A minibinder against a Pseudovibrio YdaS/YdaT antitoxin

The binder covers a mostly helical surface of the Pseudovibrio YdaS/YdaT antitoxin, where a serine and a tyrosine sit beside an alanine-rich hydrophobic patch fringed with lysines.

Target sequence: MLRVMTDAKQVLQSLGREAVKSALGVKQSAIYAAEGKGVFPAAWFDALDNMGASQGVSVPRTLFNWKHASEDGEERRDDTPL

Starting binder, 64 residues: MSDSEIKERIINILKDNGASPEMLEDARSVIERVISEADPGVTSEEILDDLLDAAKVLLDLYSW

Backbone model:
């Protein structure tokens, strides 16, 4: 029940498109671009995660485009223990 | 300016930044959506400014 959101559209609908635009300081087309691609820029994580925490909603890290996941080890991502 | 000129300007910006055919296809979809949903009072310059945010996002999401 806690992890209902599996795609970017669900995240945007749960958090509210206007609230997301305000929190990020971006225009509507930026939201459309991320929604259409299905992935958010990694820079958006802190804002969206904070909004989710305030609303009791978990925002999956897998929906963010982490370009600087520094290491490429076998099964050795930051969340390998999971 | 016309809807076609708006689209061309954004597409050219993306091409100048090395956009792939896949990225350009996504960009066209976003551009058409923004233009079709724009309120009647919104100027072409405001639409372009809005779409620059989309261009930045797409360049981020497709960059390696």
């Amino acid at each position: 029940m806690l992890r209902v959101m599996t795609d970017a559209k669900q995240v945007l609908q749960s958090l509210g498109r206007e609230a997301v635009k305000s929190a990020l300081g971006v225009k509507q087309s930026a939201i459309y671009a991320a929604e259409g691609k299905g992935v958010f820029p990694a820079a958006w994580f802190d804002a969206l995660d904070n909004m989710g925490a305030s609303q009791g909603v978990s925002v999956p890290r897998t929906l963010f485009n982490w370009k600087h996941a520094s290491e490429d080890g076998e099964e050795r991502r930051d969340d390998t223990p999971l | 300016m016309s809807d076609s000129e708006i689209k061309e300007r954004i597409i050219n910006i993306l091409k100048d930044n090395g956009a792939s055919p896949e990225m350009l296809e996504d960009a066209r979809s976003v551009i058409e959506r923004v233009i079709s949903e724009a309120d009647p009072g919104v100027t072409s310059e405001e639409i372009l400014d809005d779409l620059l945010d989309a261009a930045k996002v797409l360049l981020d999401l497709y960059s390696w």

Binder helix 2 lies against target Tyr32, while helix 3 runs from target Lys27 and Ser29 across the patch toward target Lys67. Residues belong to the binder unless marked as the target's. All structures and outcomes here are computed predictions, unverified by measurement.

1. With Lys7→Arg/Glu25→Asp/Asp53→Glu, predicted binding holds steady. Only position 53, in helix 3, contacts the target. The longer glutamate stays against target Lys27 but loses the hydrogen bond to its backbone and the contact with target Ala30, suggesting that neither is essential. The starting design remains the running best.

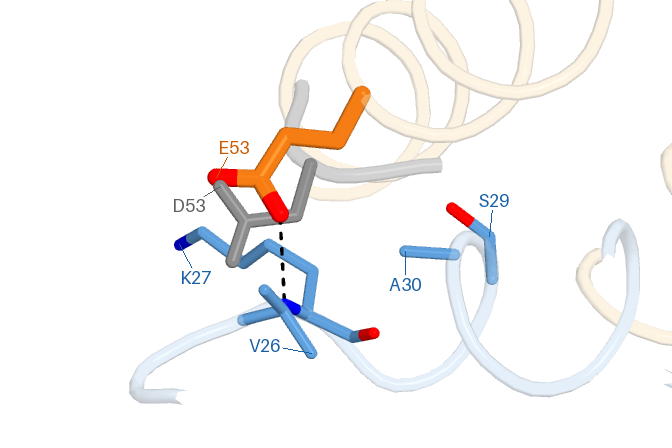
Asp53→Glu, with the old side chain gray, the new one orange, and target Val26, Lys27, Ser29 and Ala30 blue. These views use one predicted model apiece and draw its polar contacts as dashes; the discussion ignores those that don't recur across predictions.

2. For Leu51→Ala/Leu61→Ala/Tyr62→Lys, the affinity prediction is a steep decline from the running best. Leu61, late in helix 3, nestles among target Lys37, Val39, Phe40, Pro41 and Asn65, a pocket that alanine hardly reaches. Lys62 also gives up the tyrosine's contact with target Lys37, while position 51 only grazes the target either way. Lost hydrophobic packing is the likely cost.

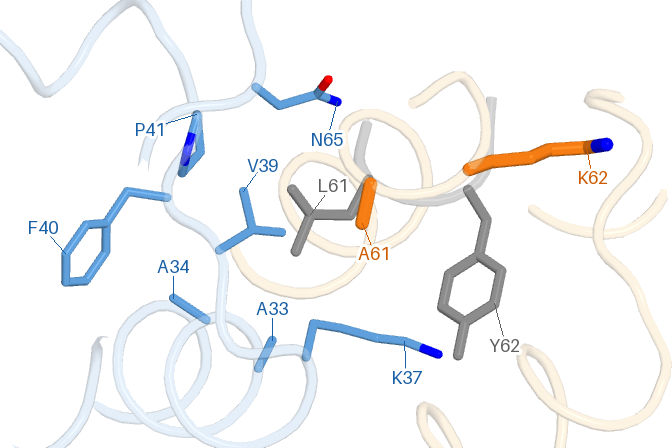
Leu61→Ala/Tyr62→Lys beside target Lys37, Val39, Phe40, Pro41 and Asn65.

3. Per the model, binding after Lys7→Arg/Glu22→Ala/Ser29→Lys/Trp64→Asn moves upward. These positions, in helix 1, helix 2 and the tail, make no lasting target contact before or after, so the contacts do not explain the gain. All four swaps are carried forward.

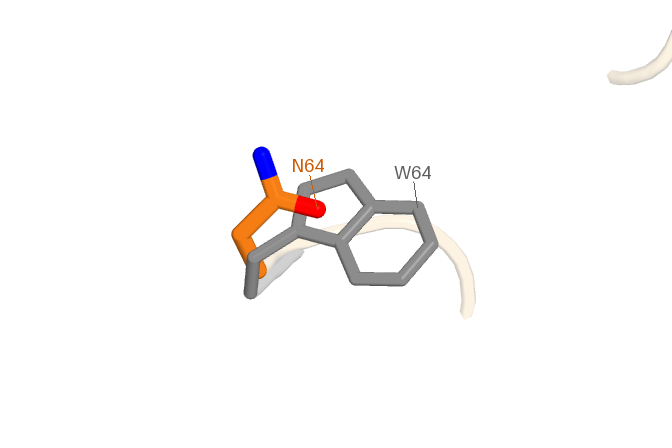
Trp64→Asn, with no target residue near enough to draw.

4. The short version for Asp26→Glu/Arg33→Leu/Leu58→Tyr/Asp60→Tyr: much worse predicted binding. In the running best, Arg33 and Asp60 form salt bridges with target Glu35 and Lys67, and Leu58 rests on target Ala33. The variant cannot be placed reliably, so its contacts are unknown. Removing both charges while crowding a ring against the alanine may be responsible.

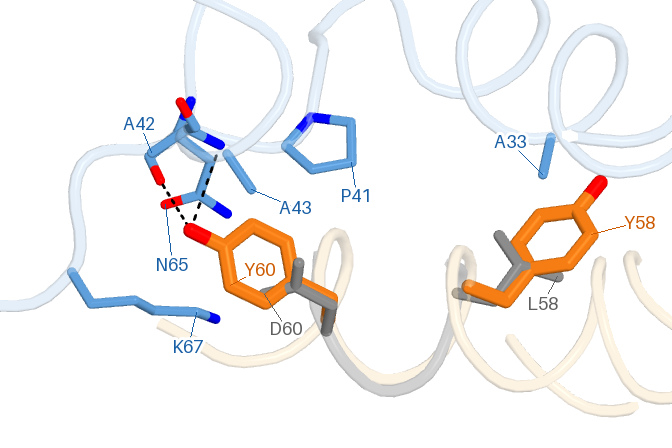
Asp60→Tyr/Leu58→Tyr with target Ala33, Pro41, Asn65 and Lys67.

5. Modelled binding strength for the Glu37→Asp/Val57→Leu/Leu61→Pro variant seems far lower than for the running best. Again no dependable arrangement emerges. Val57 ordinarily fits among target Ala30, Ala33, Pro41 and Trp44, where leucine may be too long. Proline, lacking a backbone NH, could also distort the end of helix 3.

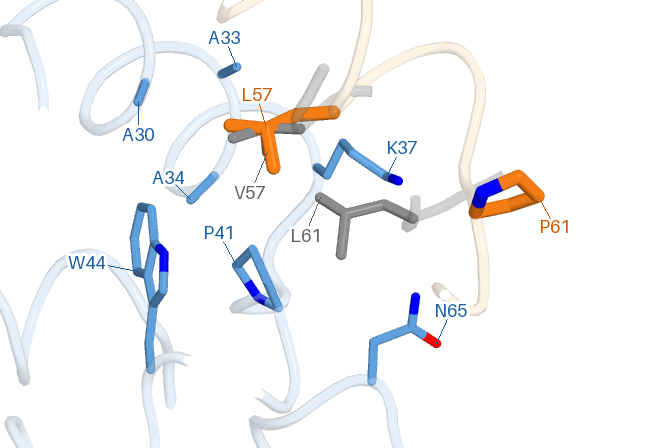
Leu61→Pro/Val57→Leu with target Ala30, Ala33, Lys37, Pro41 and Trp44.

6. With Asp26→Asn/Asp53→Trp/Tyr62→Thr, computed binding weakens. Asn26 reaches target Gly36 and Trp53 reaches target Val26, but target Lys27 loses its hydrogen bond from position 53 and its salt bridge with Asp49. Threonine also fails to replace the tyrosine ring against target Lys37, which may cost more than the new contacts return.

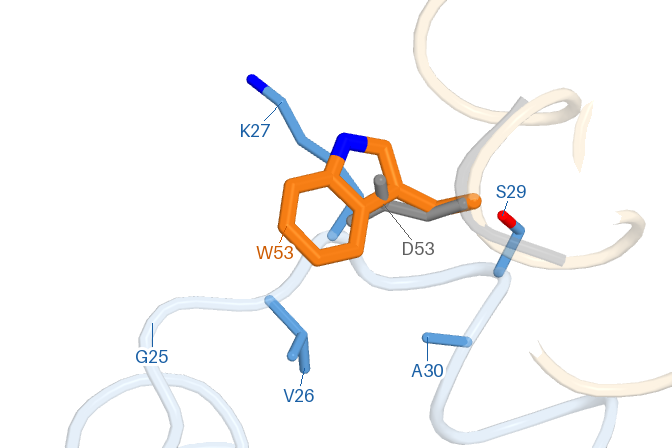
Asp53→Trp beside target Gly25, Val26 and Lys27.

7. Predicted affinity for Asp50→Leu/Leu61→Phe shows a large decline from the running best. Asp50, in helix 3, hydrogen-bonds to both the side chain and backbone of target Ser29, which a leucine side chain cannot do. Phenylalanine may also fit poorly at 61. With no trustworthy placement for the variant, both explanations remain inferences.

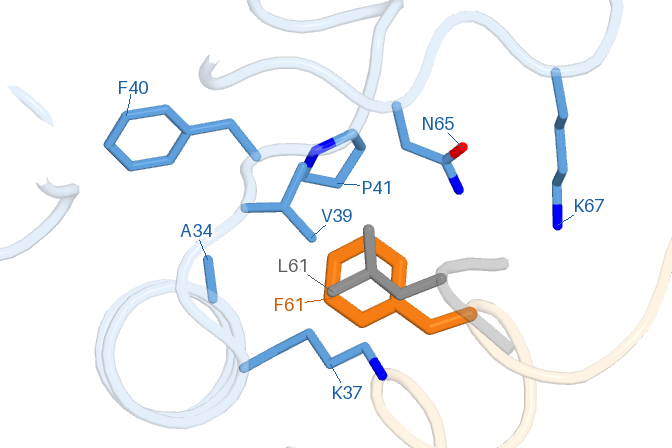
Leu61→Phe among target Lys37, Val39, Phe40, Pro41 and Asn65.

8. After Val30→Gln/Arg33→Ser/Ser63→Glu, the model moves binding sharply downward. Gln30 gains a hydrogen bond to the backbone of target Ser29, but positions 30, 33 and 34 all stop packing against target Tyr32, and Glu37 loses its hydrogen bond to it. The salt bridge to target Glu35 and Ser63's bond to target Lys67 go too. Helix 2's loosened hold on the tyrosine is a plausible cause.

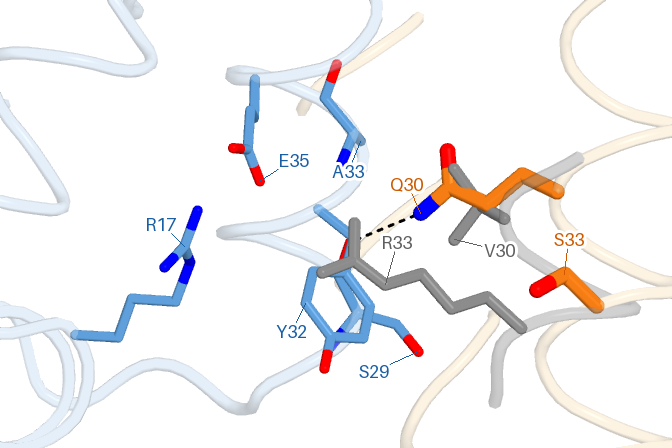
Val30→Gln/Arg33→Ser with target Arg17, Ser29, Tyr32, Ala33 and Glu35.

9. In short, Glu37→Asp/Ala54→Gly is expected to bind better. Both side chains shrink and shed packing, yet Asp37 keeps the hydrogen bond to target Tyr32, and Gly54 keeps its backbone bond to target Ser29. Asp50 now also touches target Gln28, perhaps because the helix settles closer. Both swaps join the running best.

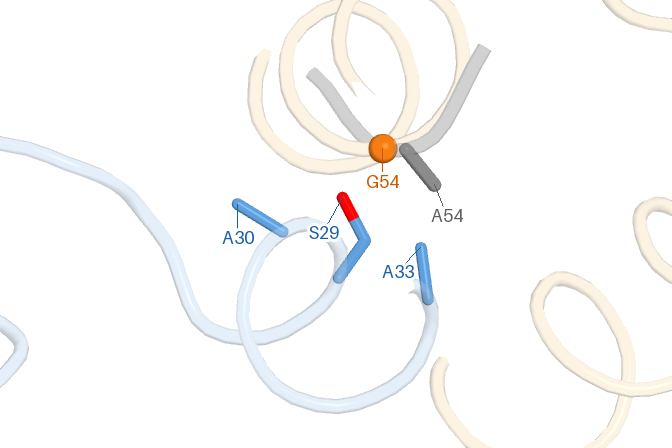
Ala54→Gly opposite target Ser29, Ala30 and Ala33.

10. The Asp49→Tyr/Leu58→Ile variant seems, in the model, to bind far more weakly than the running best. Tyr49 forfeits the salt bridge with target Lys27, while Ile58 still meets target Ala33. That modest change hardly explains so large a drop, though a β-branched residue at 58 might sit awkwardly in helix 3.

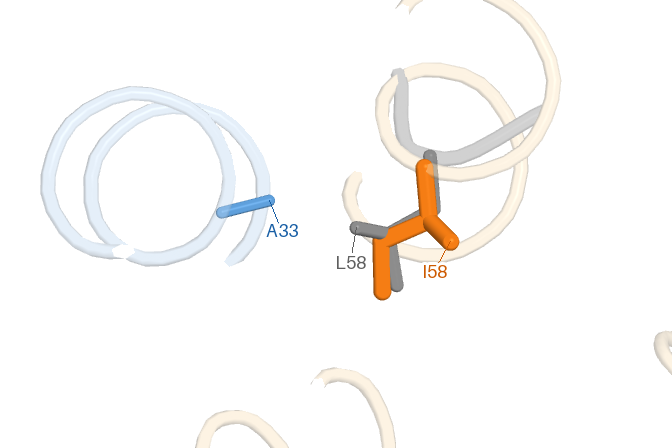
Leu58→Ile beside target Ala33.

11. With Asp37→Ile/Leu51→Phe/Leu58→Trp, predicted binding weakens greatly. Ile37 trades the hydrogen bond to target Tyr32 for nonpolar contact with that residue and target Gln28. Phe51 stays marginal, and Trp58 remains on target Ala33 while Val30 loses touch with it. The two bulky rings may disturb how the binder's helices sit together.

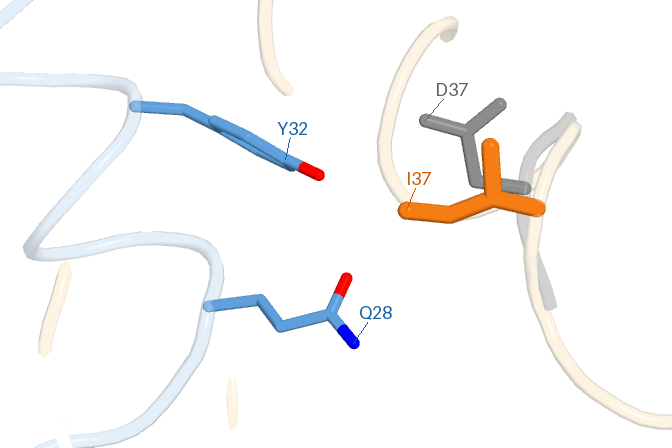
Asp37→Ile with target Gln28 and Tyr32.

12. For Glu25→Asp/Glu32→Ala/Asp37→Glu/Lys56→Ala, computed affinity shows no real departure from the running best. Glu37 hydrogen-bonds to target Tyr32 as aspartate does, and the other positions lie off the interface. Either acid apparently serves, which hints, without isolating it, that Gly54 matters more in variant 9. These swaps are not kept.

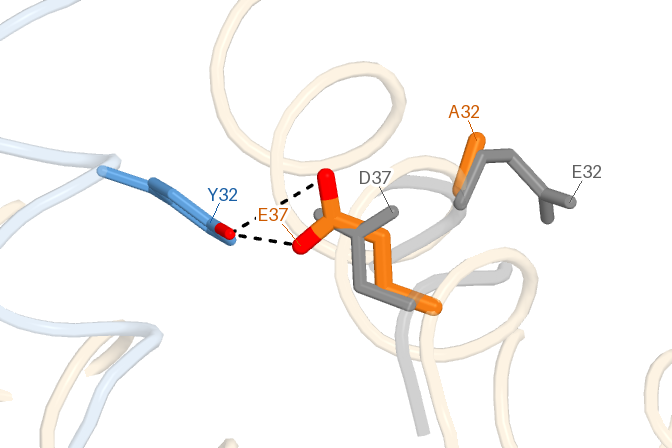
Asp37→Glu/Glu32→Ala on the binder, with target Tyr32.

13. Per the model, Asp60→Gln/Leu61→Tyr sends binding far below the running best. Tyr61 occupies the pocket and adds a hydrogen bond to the backbone of target Val39. However, neutral Gln60 loses both the salt bridge and the backbone bond to target Lys67, and Tyr62 leaves target Lys37. Those losses probably outweigh the new bond.

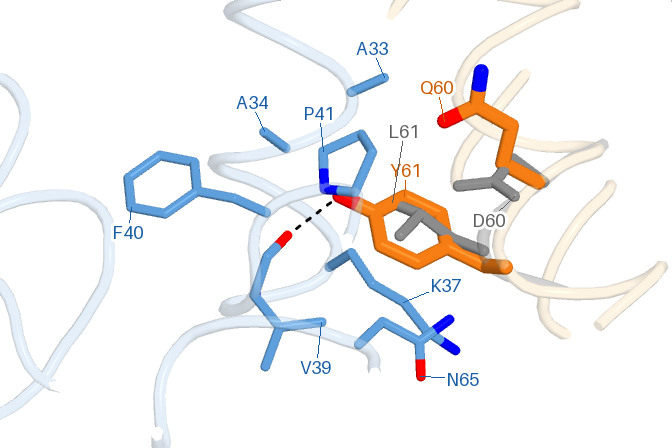
Leu61→Tyr/Asp60→Gln with target Lys37, Val39, Phe40, Pro41 and Asn65.

14. The short version for Arg33→Pro/Asp53→Met/Leu61→Ile: little change in predicted binding. Pro33 still touches target Tyr32, Met53 lies along target Val26 and Lys27, and Ile61 keeps the pocket contacts except target Asn65. Salt bridges to target Glu35 and Lys27 disappear, as do the hydrogen bonds from positions 37 and 53. Either these are dispensable or new packing, including Asp60 against target Pro41, compensates. The running best stands.

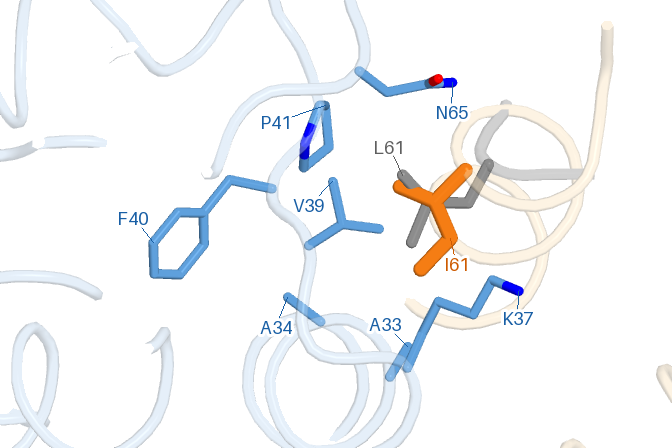
Leu61→Ile among target Lys37, Val39, Pro41 and Asn65.

15. Computed binding strength for Val30→Ile/Arg33→Trp/Asp37→Phe/Gly54→Gln looks far lower than for the running best. The model finds no convincing way to seat this variant. Three side chains grow around target Tyr32, and glutamine adds bulk where the binder's backbone meets target Ser29, so crowding is a reasonable guess.

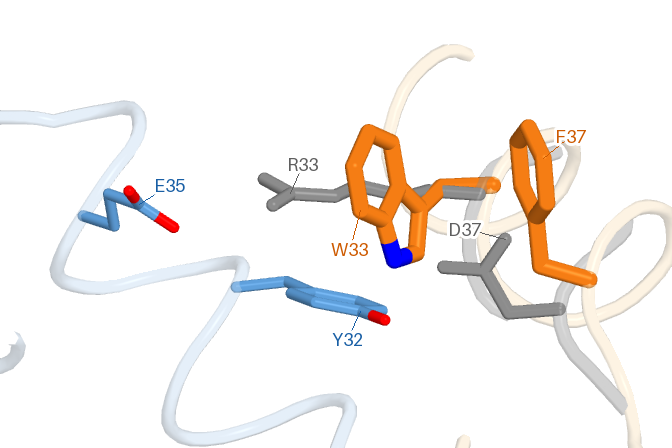
Asp37→Phe/Arg33→Trp laid onto the earlier design's pose, with target Tyr32 and Glu35.

16. With Ala27→Gly/Leu48→Phe/Leu61→Ile, modelled binding improves. Ile61 sits against target Lys37, Val39 and Pro41 but leaves target Asn65, which gains a hydrogen bond from the backbone of Ser63. Positions 27 and 48, in helices 2 and 3, have no persistent target contact and may act through the binder's fold. No single swap can take the credit, and all three are kept.

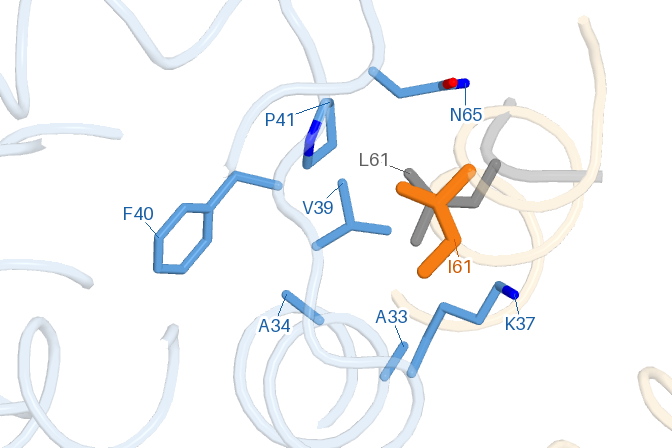
Leu61→Ile with target Ala33, Ala34, Lys37, Val39, Pro41 and Asn65.

Variant 16 is the best overall, combining the swaps of variants 3, 9 and 16. Its interface is modelled with confidence, and it is predicted to bind far better than the starting design.

Final binder: MSDSEIRERIINILKDNGASPAMLEDGRKVIERVISDADPGVTSEEIFDDLLDGAKVLLDIYSN

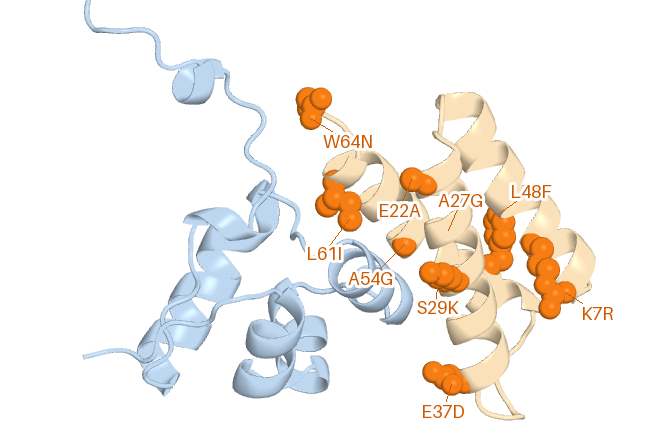
The final complex, with the target pale blue, the binder pale orange, and side chains that differ from the start as orange spheres.

The predictions favor a helix 3 with polar anchors flanking a compact hydrophobic face. At one end, Asp50 and the backbone of a tiny residue at 54 hydrogen-bond to target Ser29. At the other, Asp60 and Ser63 hold target Lys67. The face consists of Val57 and Leu58 over the target's alanines, leucine or isoleucine at 61 beside target Val39 and Pro41, and Tyr62 against target Lys37. On helix 2, they favor Val30 and Val34 against target Tyr32, with either acid at 37, while positions 33 and 53 tolerate some variety.

Because the swaps come in groups, the cautions are inferences. The predictions argue against removing the acids at 49, 50 or 60, adding bulk at 54, 57 or 58, replacing Tyr62, and putting alanine, proline or an aromatic ring at 61.